The target was the archaeal hydrogenase maturation factor HypA: MEAMHEMSLALSLLDTIKKSLEGKNVKKLREITIEVGSLAMVNTEQLSFCFSIVAKGEIFSDMKLDIQKKEAVFRCISCLREVSSEELLSNCSFCGSSMEFISGDELILKRIKAEVEDA

The starting nanobody, numbered sequentially along its chain, was: QVQLQESGGGLVQAGGSLRLSCAASGNIFSIYRAGWYRQAPGKEREFVASILGAVITFYADSVKGRFTISRDNAKNTVYLQMNSLKPEDTAVYYCAVRDRILFKLEPPSDYWGQGTQVTVSS

Predicted complex (target, then binder):
């Protein structure tokens, strides 16, 4: 399951990149930046490997994939204290109440650096 | 373009049970994050439960042990099983889902249902 999961994600990333470039005369991709939340349940090393397999063609030949990890954010439902963590937090260390998950599940294509041709 | 249809609300006596459903339709890729919120008259909307992925769940203290959130990805549906209902659970219950389009250039948006009334009589 894990290998199939990251391959499917790599194909989705490729698809999103291609859709973002539709109508543009791209010569080369230089850098792709993605953000992966700590609770997105993604093995980033395996994702990078799978992407190298599917990203075929000259426009990818010198490209760098930059994967930025982001900590999850939780908020105590009682005292409203917000805490960032790479791991799941179920209870507030200050008051013991339950936590609400706020963010950290995202898979975002943040930036594409590309060389385009003027016509 | 995502539509949420909540169902399963109604009138129930204290101690009873209800199961809420939230079915997502339209142009949706996948649900990774979903939750239930509620609002009683004259009060602010409050967090009830959320589910992240397949197995990670969060609950408000007031509903722990009584409510269970779950999902069926094949049906794009999120559920809230409410047991041992109390008059204090009376509220309009709202479903919220995040349409997770993998690797978007922008943060994903939340979608909200119109709400379903739950009334618990004593």
């Amino acid at each position: 399951m894990e290998a199939m999961h990251e391959m499917s994600l790599a194909l989705s990333l490729l698809d999103t990149i291609k859709k973002s470039l539709e109508g543009k005369n791209v010569k080369k991709l230089r850098e792709i930046t993605i953000e992966v939340g700590s609770l997105a349940m993604v093995n980033t090393e395996q994702l990078s490997f799978c992407f190298s397999i599917v990203a075929k063609g000259e426009i990818f030949s010198d490209m760098k994939l930059d994967i930025q990890k982001k900590e999850a954010v939780f908020r105590c439902i009682s005292c409203l204290r917000e805490v960032s963590s790479e791991e799941l937090l179920s209870n507030c260390s200050f008051c013991g109440s339950s936590m609400e998950f706020i963010s950290g599940d995202e898979l975002i294509l943040k930036r594409i650096k590309a060389e385009v041709e003027d016509a | 373009q995502v539509q949420l249809q909540e169902s399963g609300g109604g009138l129930v006596q204290a101690g009873g049970s209800l199961r809420l459903s939230c079915a997502a339709s339209g142009n949706i890729f996948s649900i990774y994050r979903a939750g239930w919120y509620r609002q009683a008259p004259g009060k602010e909307r409050e967090f009830v439960a959320s589910i992240l992925g397949a197995v990670i769940t969060f609950y408000a203290d007031s509903v722990k042990g009584r409510f269970t959130i779950s999902r069926d990805n094949a049906k794009n549906t999120v559920y809230l099983q409410m047991n041992s209902l109390k008059p204090e659970d009376t509220a309009v219950y709202y479903c919220a889902v995040r349409d997770r389009i993998l690797f978007k250039l922008e943060p994903p948006s939340d979608y909200w249902g119109q709400g379903t009334q739950v009334t618990v009589s004593s």

All structures and binding effects here were computed rather than measured.

## Round 1: position 103

Methionine went in place of Phe103 in the binder's CDR3. The phenylalanine had packed against the target's Leu9, Leu13, Ile34 and Leu107 and shared a backbone hydrogen bond with the last. Predicted affinity was lower. Methionine only grazed the target, suggesting that a flexible chain filled this hydrophobic site less well than a ring.

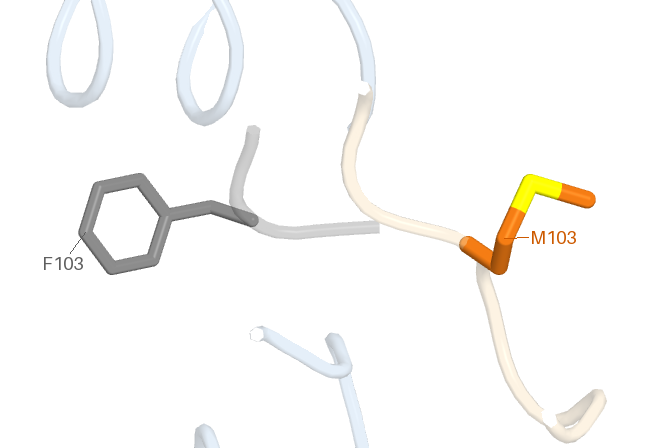
Methionine in place of Phe103, with the old side chain gray, the new orange, and no target residue (otherwise blue) near enough to draw. Dashes in these pictures mark polar contacts in a single prediction; some don't hold up in repeat predictions, and the text doesn't count them.

## Round 2: position 108

The mutation was valine in place of CDR3's Pro108, which brushed the target's Glu106. The score was about level. Valine made no steady contact, so the position probably contributed little, and the starting design remained the template.

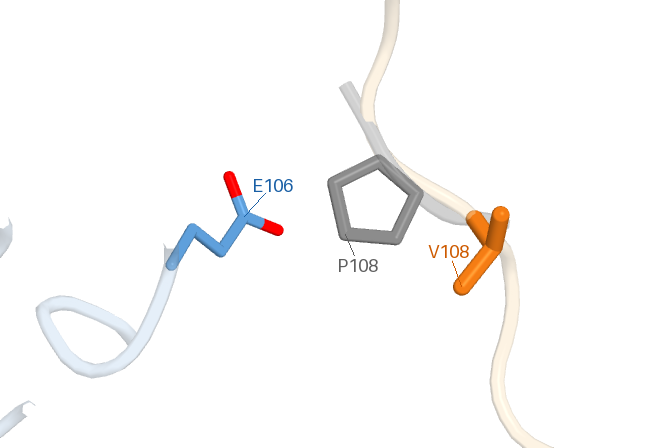
Valine in place of Pro108, with target Glu106.

## Round 3: positions 102 and 104

CDR3 received valine in place of Leu102 and threonine in place of Lys104. The leucine had rested on target Leu9 and Ser12, while the lysine's backbone hydrogen-bonded to that of target Leu109. Predicted affinity was higher, and the pair entered the template. Val102 made only light contact, but Thr104 paired its backbone with both Leu107 and Leu109. Beta-branched residues favor extended backbones and may have helped the loop follow this target strand, though neither mutation was isolated.

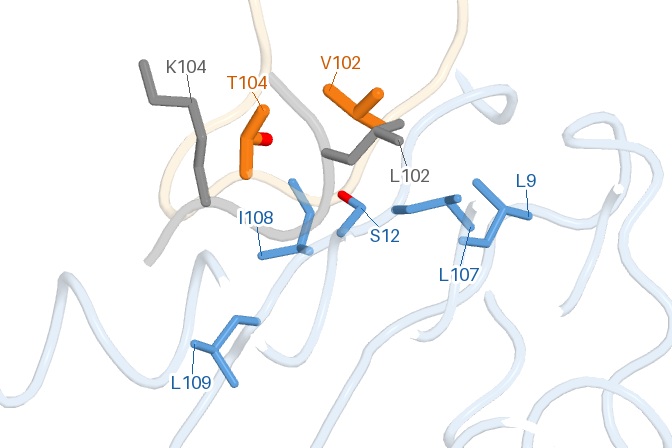
Valine in place of Leu102 and threonine in place of Lys104, with target Leu9, Ser12 and Leu107 to Leu109.

## Round 4: position 58

Leucine was tried in place of CDR2's Phe58, which lay against target Phe74, Leu88 and Phe101. Predicted affinity hardly moved, and the template stood. Leucine kept all three partners and added Ser90, so this patch apparently accepted hydrophobic bulk without a ring.

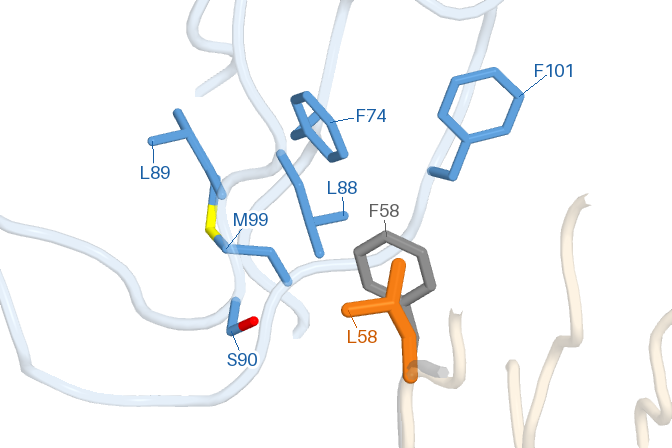
Leucine in place of Phe58, with target Phe74, Leu88, Ser90 and Phe101.

## Round 5: position 52

Proline went in place of Leu52, a CDR2 residue touching target Leu39, Phe101 and Asp105. The variant was far inferior by the score. Only the Phe101 contact survived at this position, and the binder's Tyr37 lost its hydrogen bond to target Glu100. Proline has less reach and no backbone NH, so it may have both left a gap and distorted CDR2.

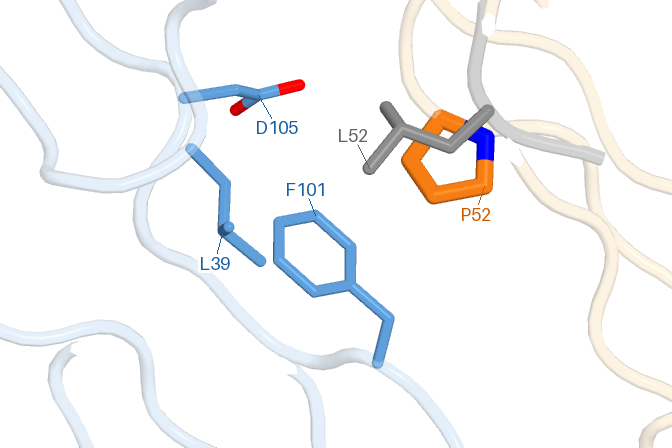
Proline in place of Leu52, with target Leu39, Phe101 and Asp105.

## Round 6: position 101

The binder took lysine in place of Ile101, which packed from CDR3 onto target Ala40, Asp105 and Leu107. The score was essentially unchanged, and lysine was not kept. It only skimmed Leu107, and the binder's Arg98 lost its salt bridges. New contacts from the neighboring Arg100 may have compensated.

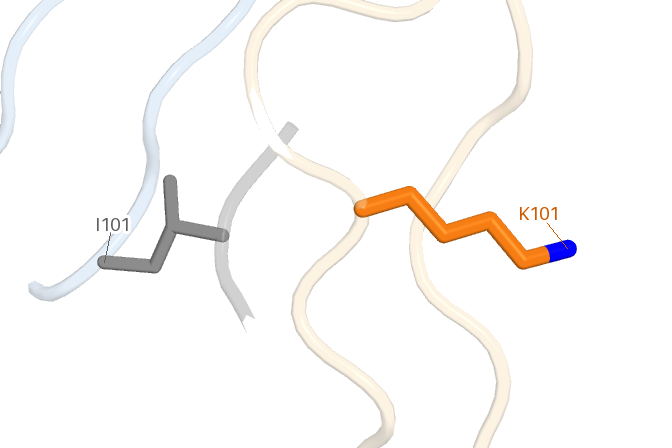
Lysine in place of Ile101, with no target residue near enough to draw.

## Round 7: position 103

Isoleucine was put in place of Phe103, whose ring in the current template contacted target Leu9, Leu13, Ile34, Leu47, Leu107 and Ile108. Predicted affinity came out lower. Isoleucine formed backbone hydrogen bonds with Leu107 and Leu109 but packed only on Ile108. As with methionine, hydrophobicity seemed insufficient without the ring's size and shape.

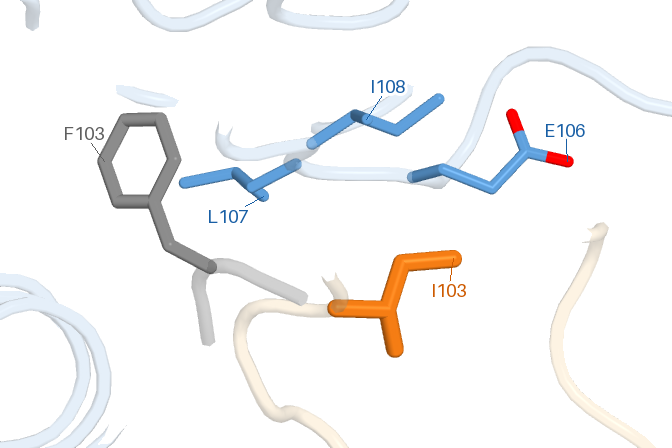
Isoleucine in place of Phe103, with target Glu106, Leu107 and Ile108.

## Round 8: position 104

This round tested phenylalanine in place of Thr104, the binder's backbone partner for target Leu107 and Leu109. By the score, it was inferior. The Leu107 bond shifted to the binder's Phe103, and the new ring found no packing partner. Like the original lysine, phenylalanine paired only with Leu109, hinting that threonine better suited the strand geometry.

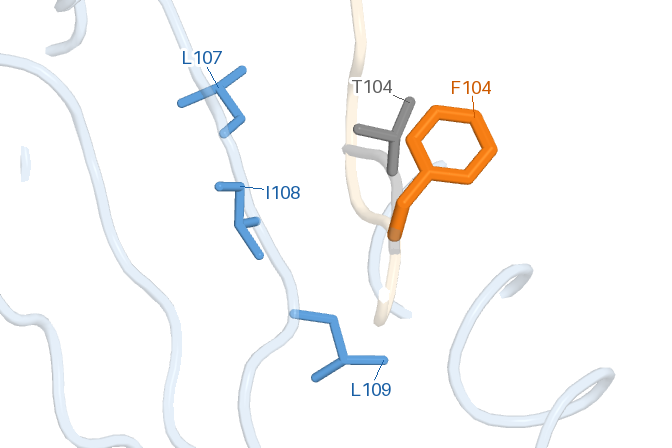
Phenylalanine in place of Thr104, with target Leu107, Ile108 and Leu109.

## Round 9: position 106

Valine went in place of the binder's Glu106, a CDR3 residue in faint contact with target Ile108. No clear difference in predicted affinity followed, so glutamate stayed. Valine's contact was equally faint, and charge probably mattered little at such a peripheral position.

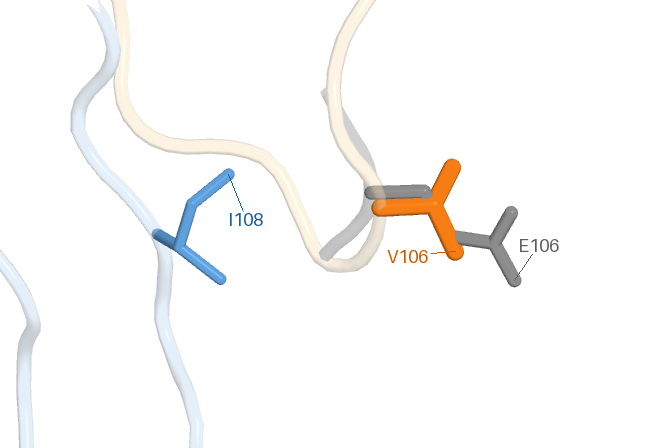
Valine in place of Glu106, with target Ile108.

## Round 10: positions 33 and 105

The mutations were alanine in place of Arg33 (CDR1) and alanine in place of Leu105 (CDR3). The arginine had packed on target Phe101, hydrogen-bonded to the Ile102 backbone and formed a salt bridge with Asp105. The leucine had covered target Thr16 and Leu109. Predicted affinity was much lower. Both alanines made only marginal contact. Leaving the acidic Asp105 without this arginine was a plausible cost, but the two losses could not be separated.

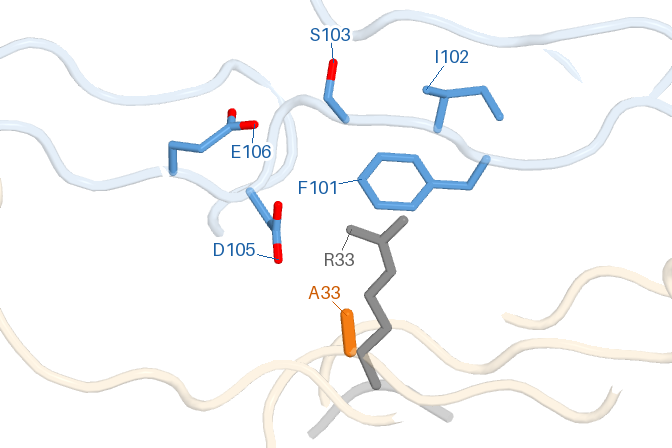
Alanine in place of Arg33, with target Phe101, Ile102, Asp105 and Glu106.

## Round 11: positions 101 and 105

Asparagine in place of Ile101 was combined with serine in place of Leu105. These binder residues had packed on target Ala40, Asp105 and Leu107, and on Thr16 and Leu109, respectively. The variant scored about the same and was set aside. Both polar replacements touched the target only lightly, so the old packing appeared dispensable. That pointed toward Arg33 as the larger loss in round 10, without proving it.

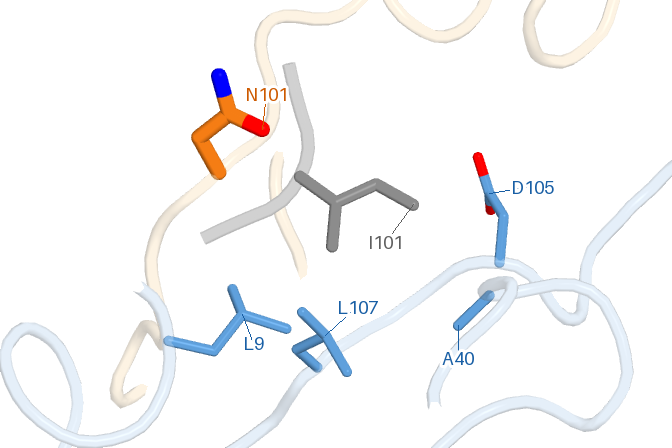
Asparagine in place of Ile101, with target Leu9, Ala40, Asp105 and Leu107.

## Round 12: positions 52 and 103

The binder received tyrosine in place of Leu52 and aspartate in place of Phe103. The leucine had adjoined target Leu39, Phe101 and Asp105, and the ring had occupied the site around Leu9, Leu13 and Ile34. The result was far inferior by the score. No binding arrangement was predicted with confidence, so contacts offered no explanation. Burying a charge among hydrophobic residues is generally costly, and tyrosine may have added crowding.

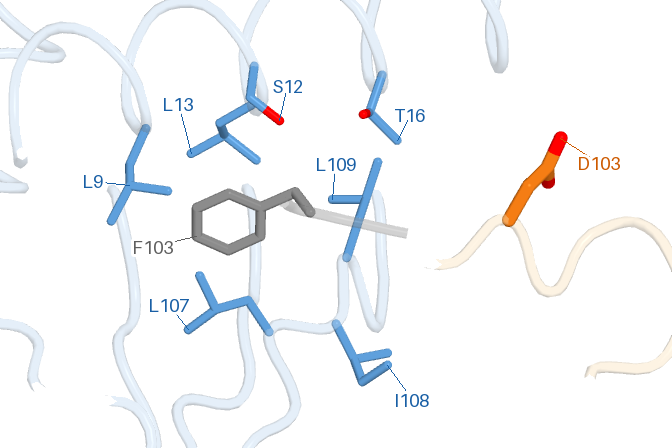
Aspartate in place of Phe103, overlaid on the template's pose with target Leu9, Leu13, Thr16 and Leu107.

## Round 13: position 32

Isoleucine was tried in place of CDR1's Tyr32, which hydrogen-bonded to the backbone of target Leu39 and lay against Asp105. The mutation gave a lower predicted affinity. Isoleucine touched Met41 instead, which apparently could not make up for tyrosine's reach and hydrogen-bonding hydroxyl.

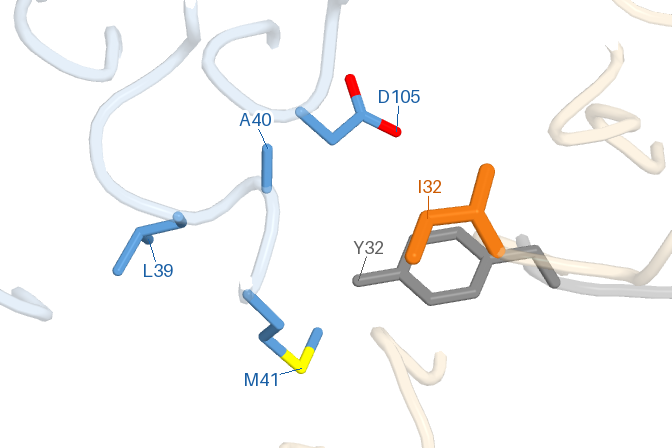
Isoleucine in place of Tyr32, with target Leu39, Ala40, Met41 and Asp105.

## Round 14: positions 52 and 103

Serine in place of Leu52 accompanied valine in place of Phe103, changing the binder residues that met target Leu39 and Phe101 and the Leu9 site, respectively. Predicted affinity was far lower. Serine hydrogen-bonded to target Asp105 but lost Leu39, while valine merely brushed Thr16, Ser20 and Leu109. Both hydrophobic sites were probably underfilled, though their shares of the loss were unknown.

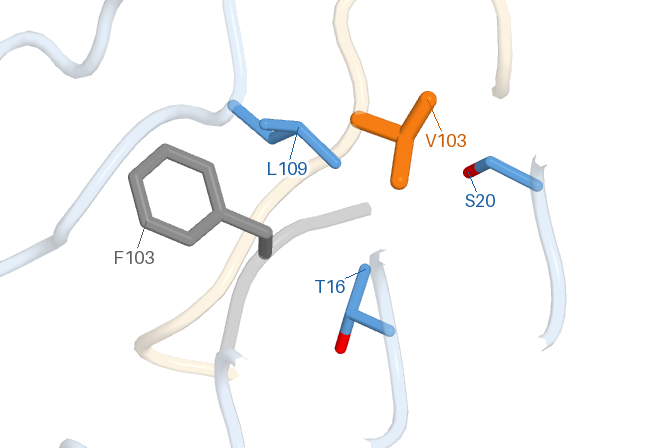
Valine in place of Phe103, with target Thr16, Ser20 and Leu109.

## Round 15: position 102

Isoleucine went in place of the binder's Val102, which lightly touched target Leu9, Ser12 and Leu107. The score showed no real change, and valine was retained. Isoleucine packed on Ser12, but one extra carbon against a small polar residue presumably added little.

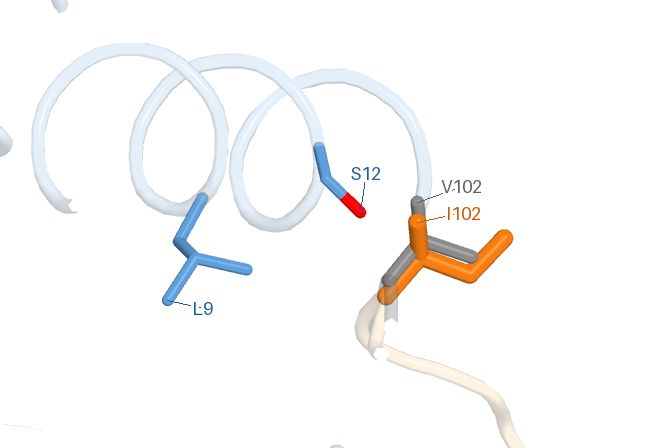
Isoleucine in place of Val102, with target Leu9 and Ser12.

## Round 16: position 58

The mutation was tryptophan in place of Phe58, the binder's contact with target Phe74, Leu88 and Phe101. Predicted affinity held roughly steady, leaving the template unchanged. Tryptophan preserved that packing and hydrogen-bonded to the Leu89 backbone, although the binder's Tyr32 and Phe103 each lost a hydrogen bond. The patch seemed tolerant of hydrophobic residues of different sizes.

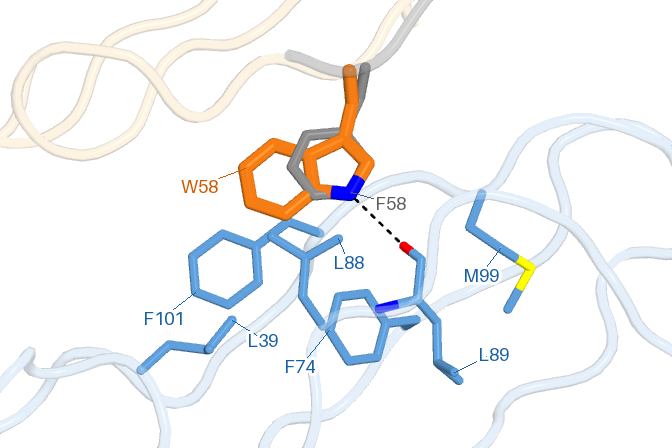
Tryptophan in place of Phe58, with target Phe74, Leu88, Leu89 and Phe101.

## Round 17: position 101

Proline was put in place of the binder's Ile101, which contacted target Ala40, Asp105 and Leu107. This variant was superior by the score and became the template. Proline kept only Leu107, and the binder's Tyr32 gained packing on target Met41. These contacts did not readily explain the gain. Since lysine and asparagine had been tolerated here, proline may have helped by stiffening CDR3 in its bound shape.

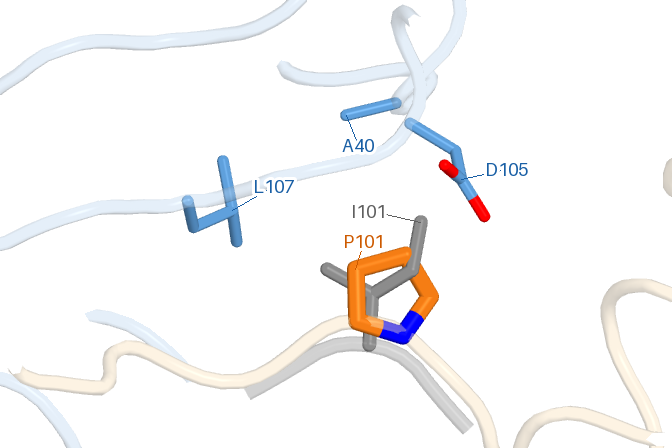
Proline in place of Ile101, with target Ala40, Asp105 and Leu107.

## Round 18: positions 56 and 108

Glutamate in place of CDR2's Ile56 was paired with serine in place of Pro108. The old residues had rested on target Leu88 and grazed target Glu106, respectively. The pair lowered predicted affinity and was dropped. Glutamate still touched Leu88, and the serine backbone hydrogen-bonded to Glu106. A charge beside leucine may have been unfavorable, but neither mutation was tested alone.

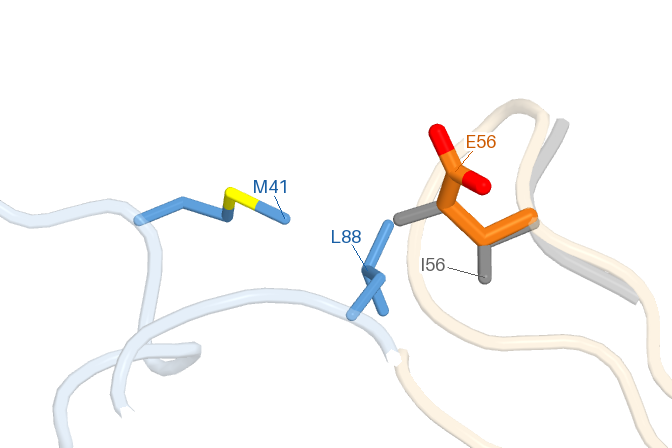
Glutamate in place of Ile56, with target Met41 and Leu88.

## What the predictions favored

The best design came from round 17, carried Pro101, Val102 and Thr104, and was far superior to the start by the score: QVQLQESGGGLVQAGGSLRLSCAASGNIFSIYRAGWYRQAPGKEREFVASILGAVITFYADSVKGRFTISRDNAKNTVYLQMNSLKPEDTAVYYCAVRDRPVFTLEPPSDYWGQGTQVTVSS

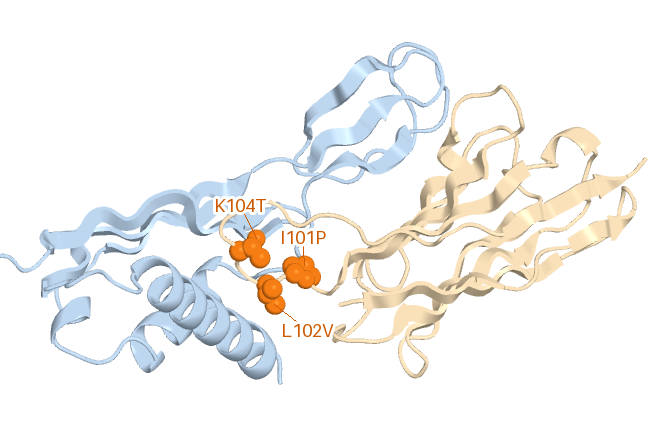
The final complex, with the target pale blue, the binder pale orange and the mutated side chains as orange spheres.

The predictions favored phenylalanine at binder position 103, seated among the target's helical Leu9 and Leu13 and strand residues Ile34 and Leu107. Around it, they preferred proline at 101 and the beta-branched pair at 102 and 104, with Thr104's backbone bonded to the target strand.

Elsewhere, the binder did best keeping Leu52 against target Leu39 and Phe101, Tyr32 bonded to the Leu39 backbone, and probably Arg33 opposite target Asp105. Position 58 accepted varied large hydrophobic residues, while 105 and 106 appeared permissive. Arg98's salt bridges and the framework's hydrogen bonds to target Ser98 and Glu100 persisted, but the binder residues making them were never mutated.

The predictions argued against smaller or charged residues at binder position 103, proline at 52, phenylalanine at 104, isoleucine at 32 and, less certainly, a negative charge at 56.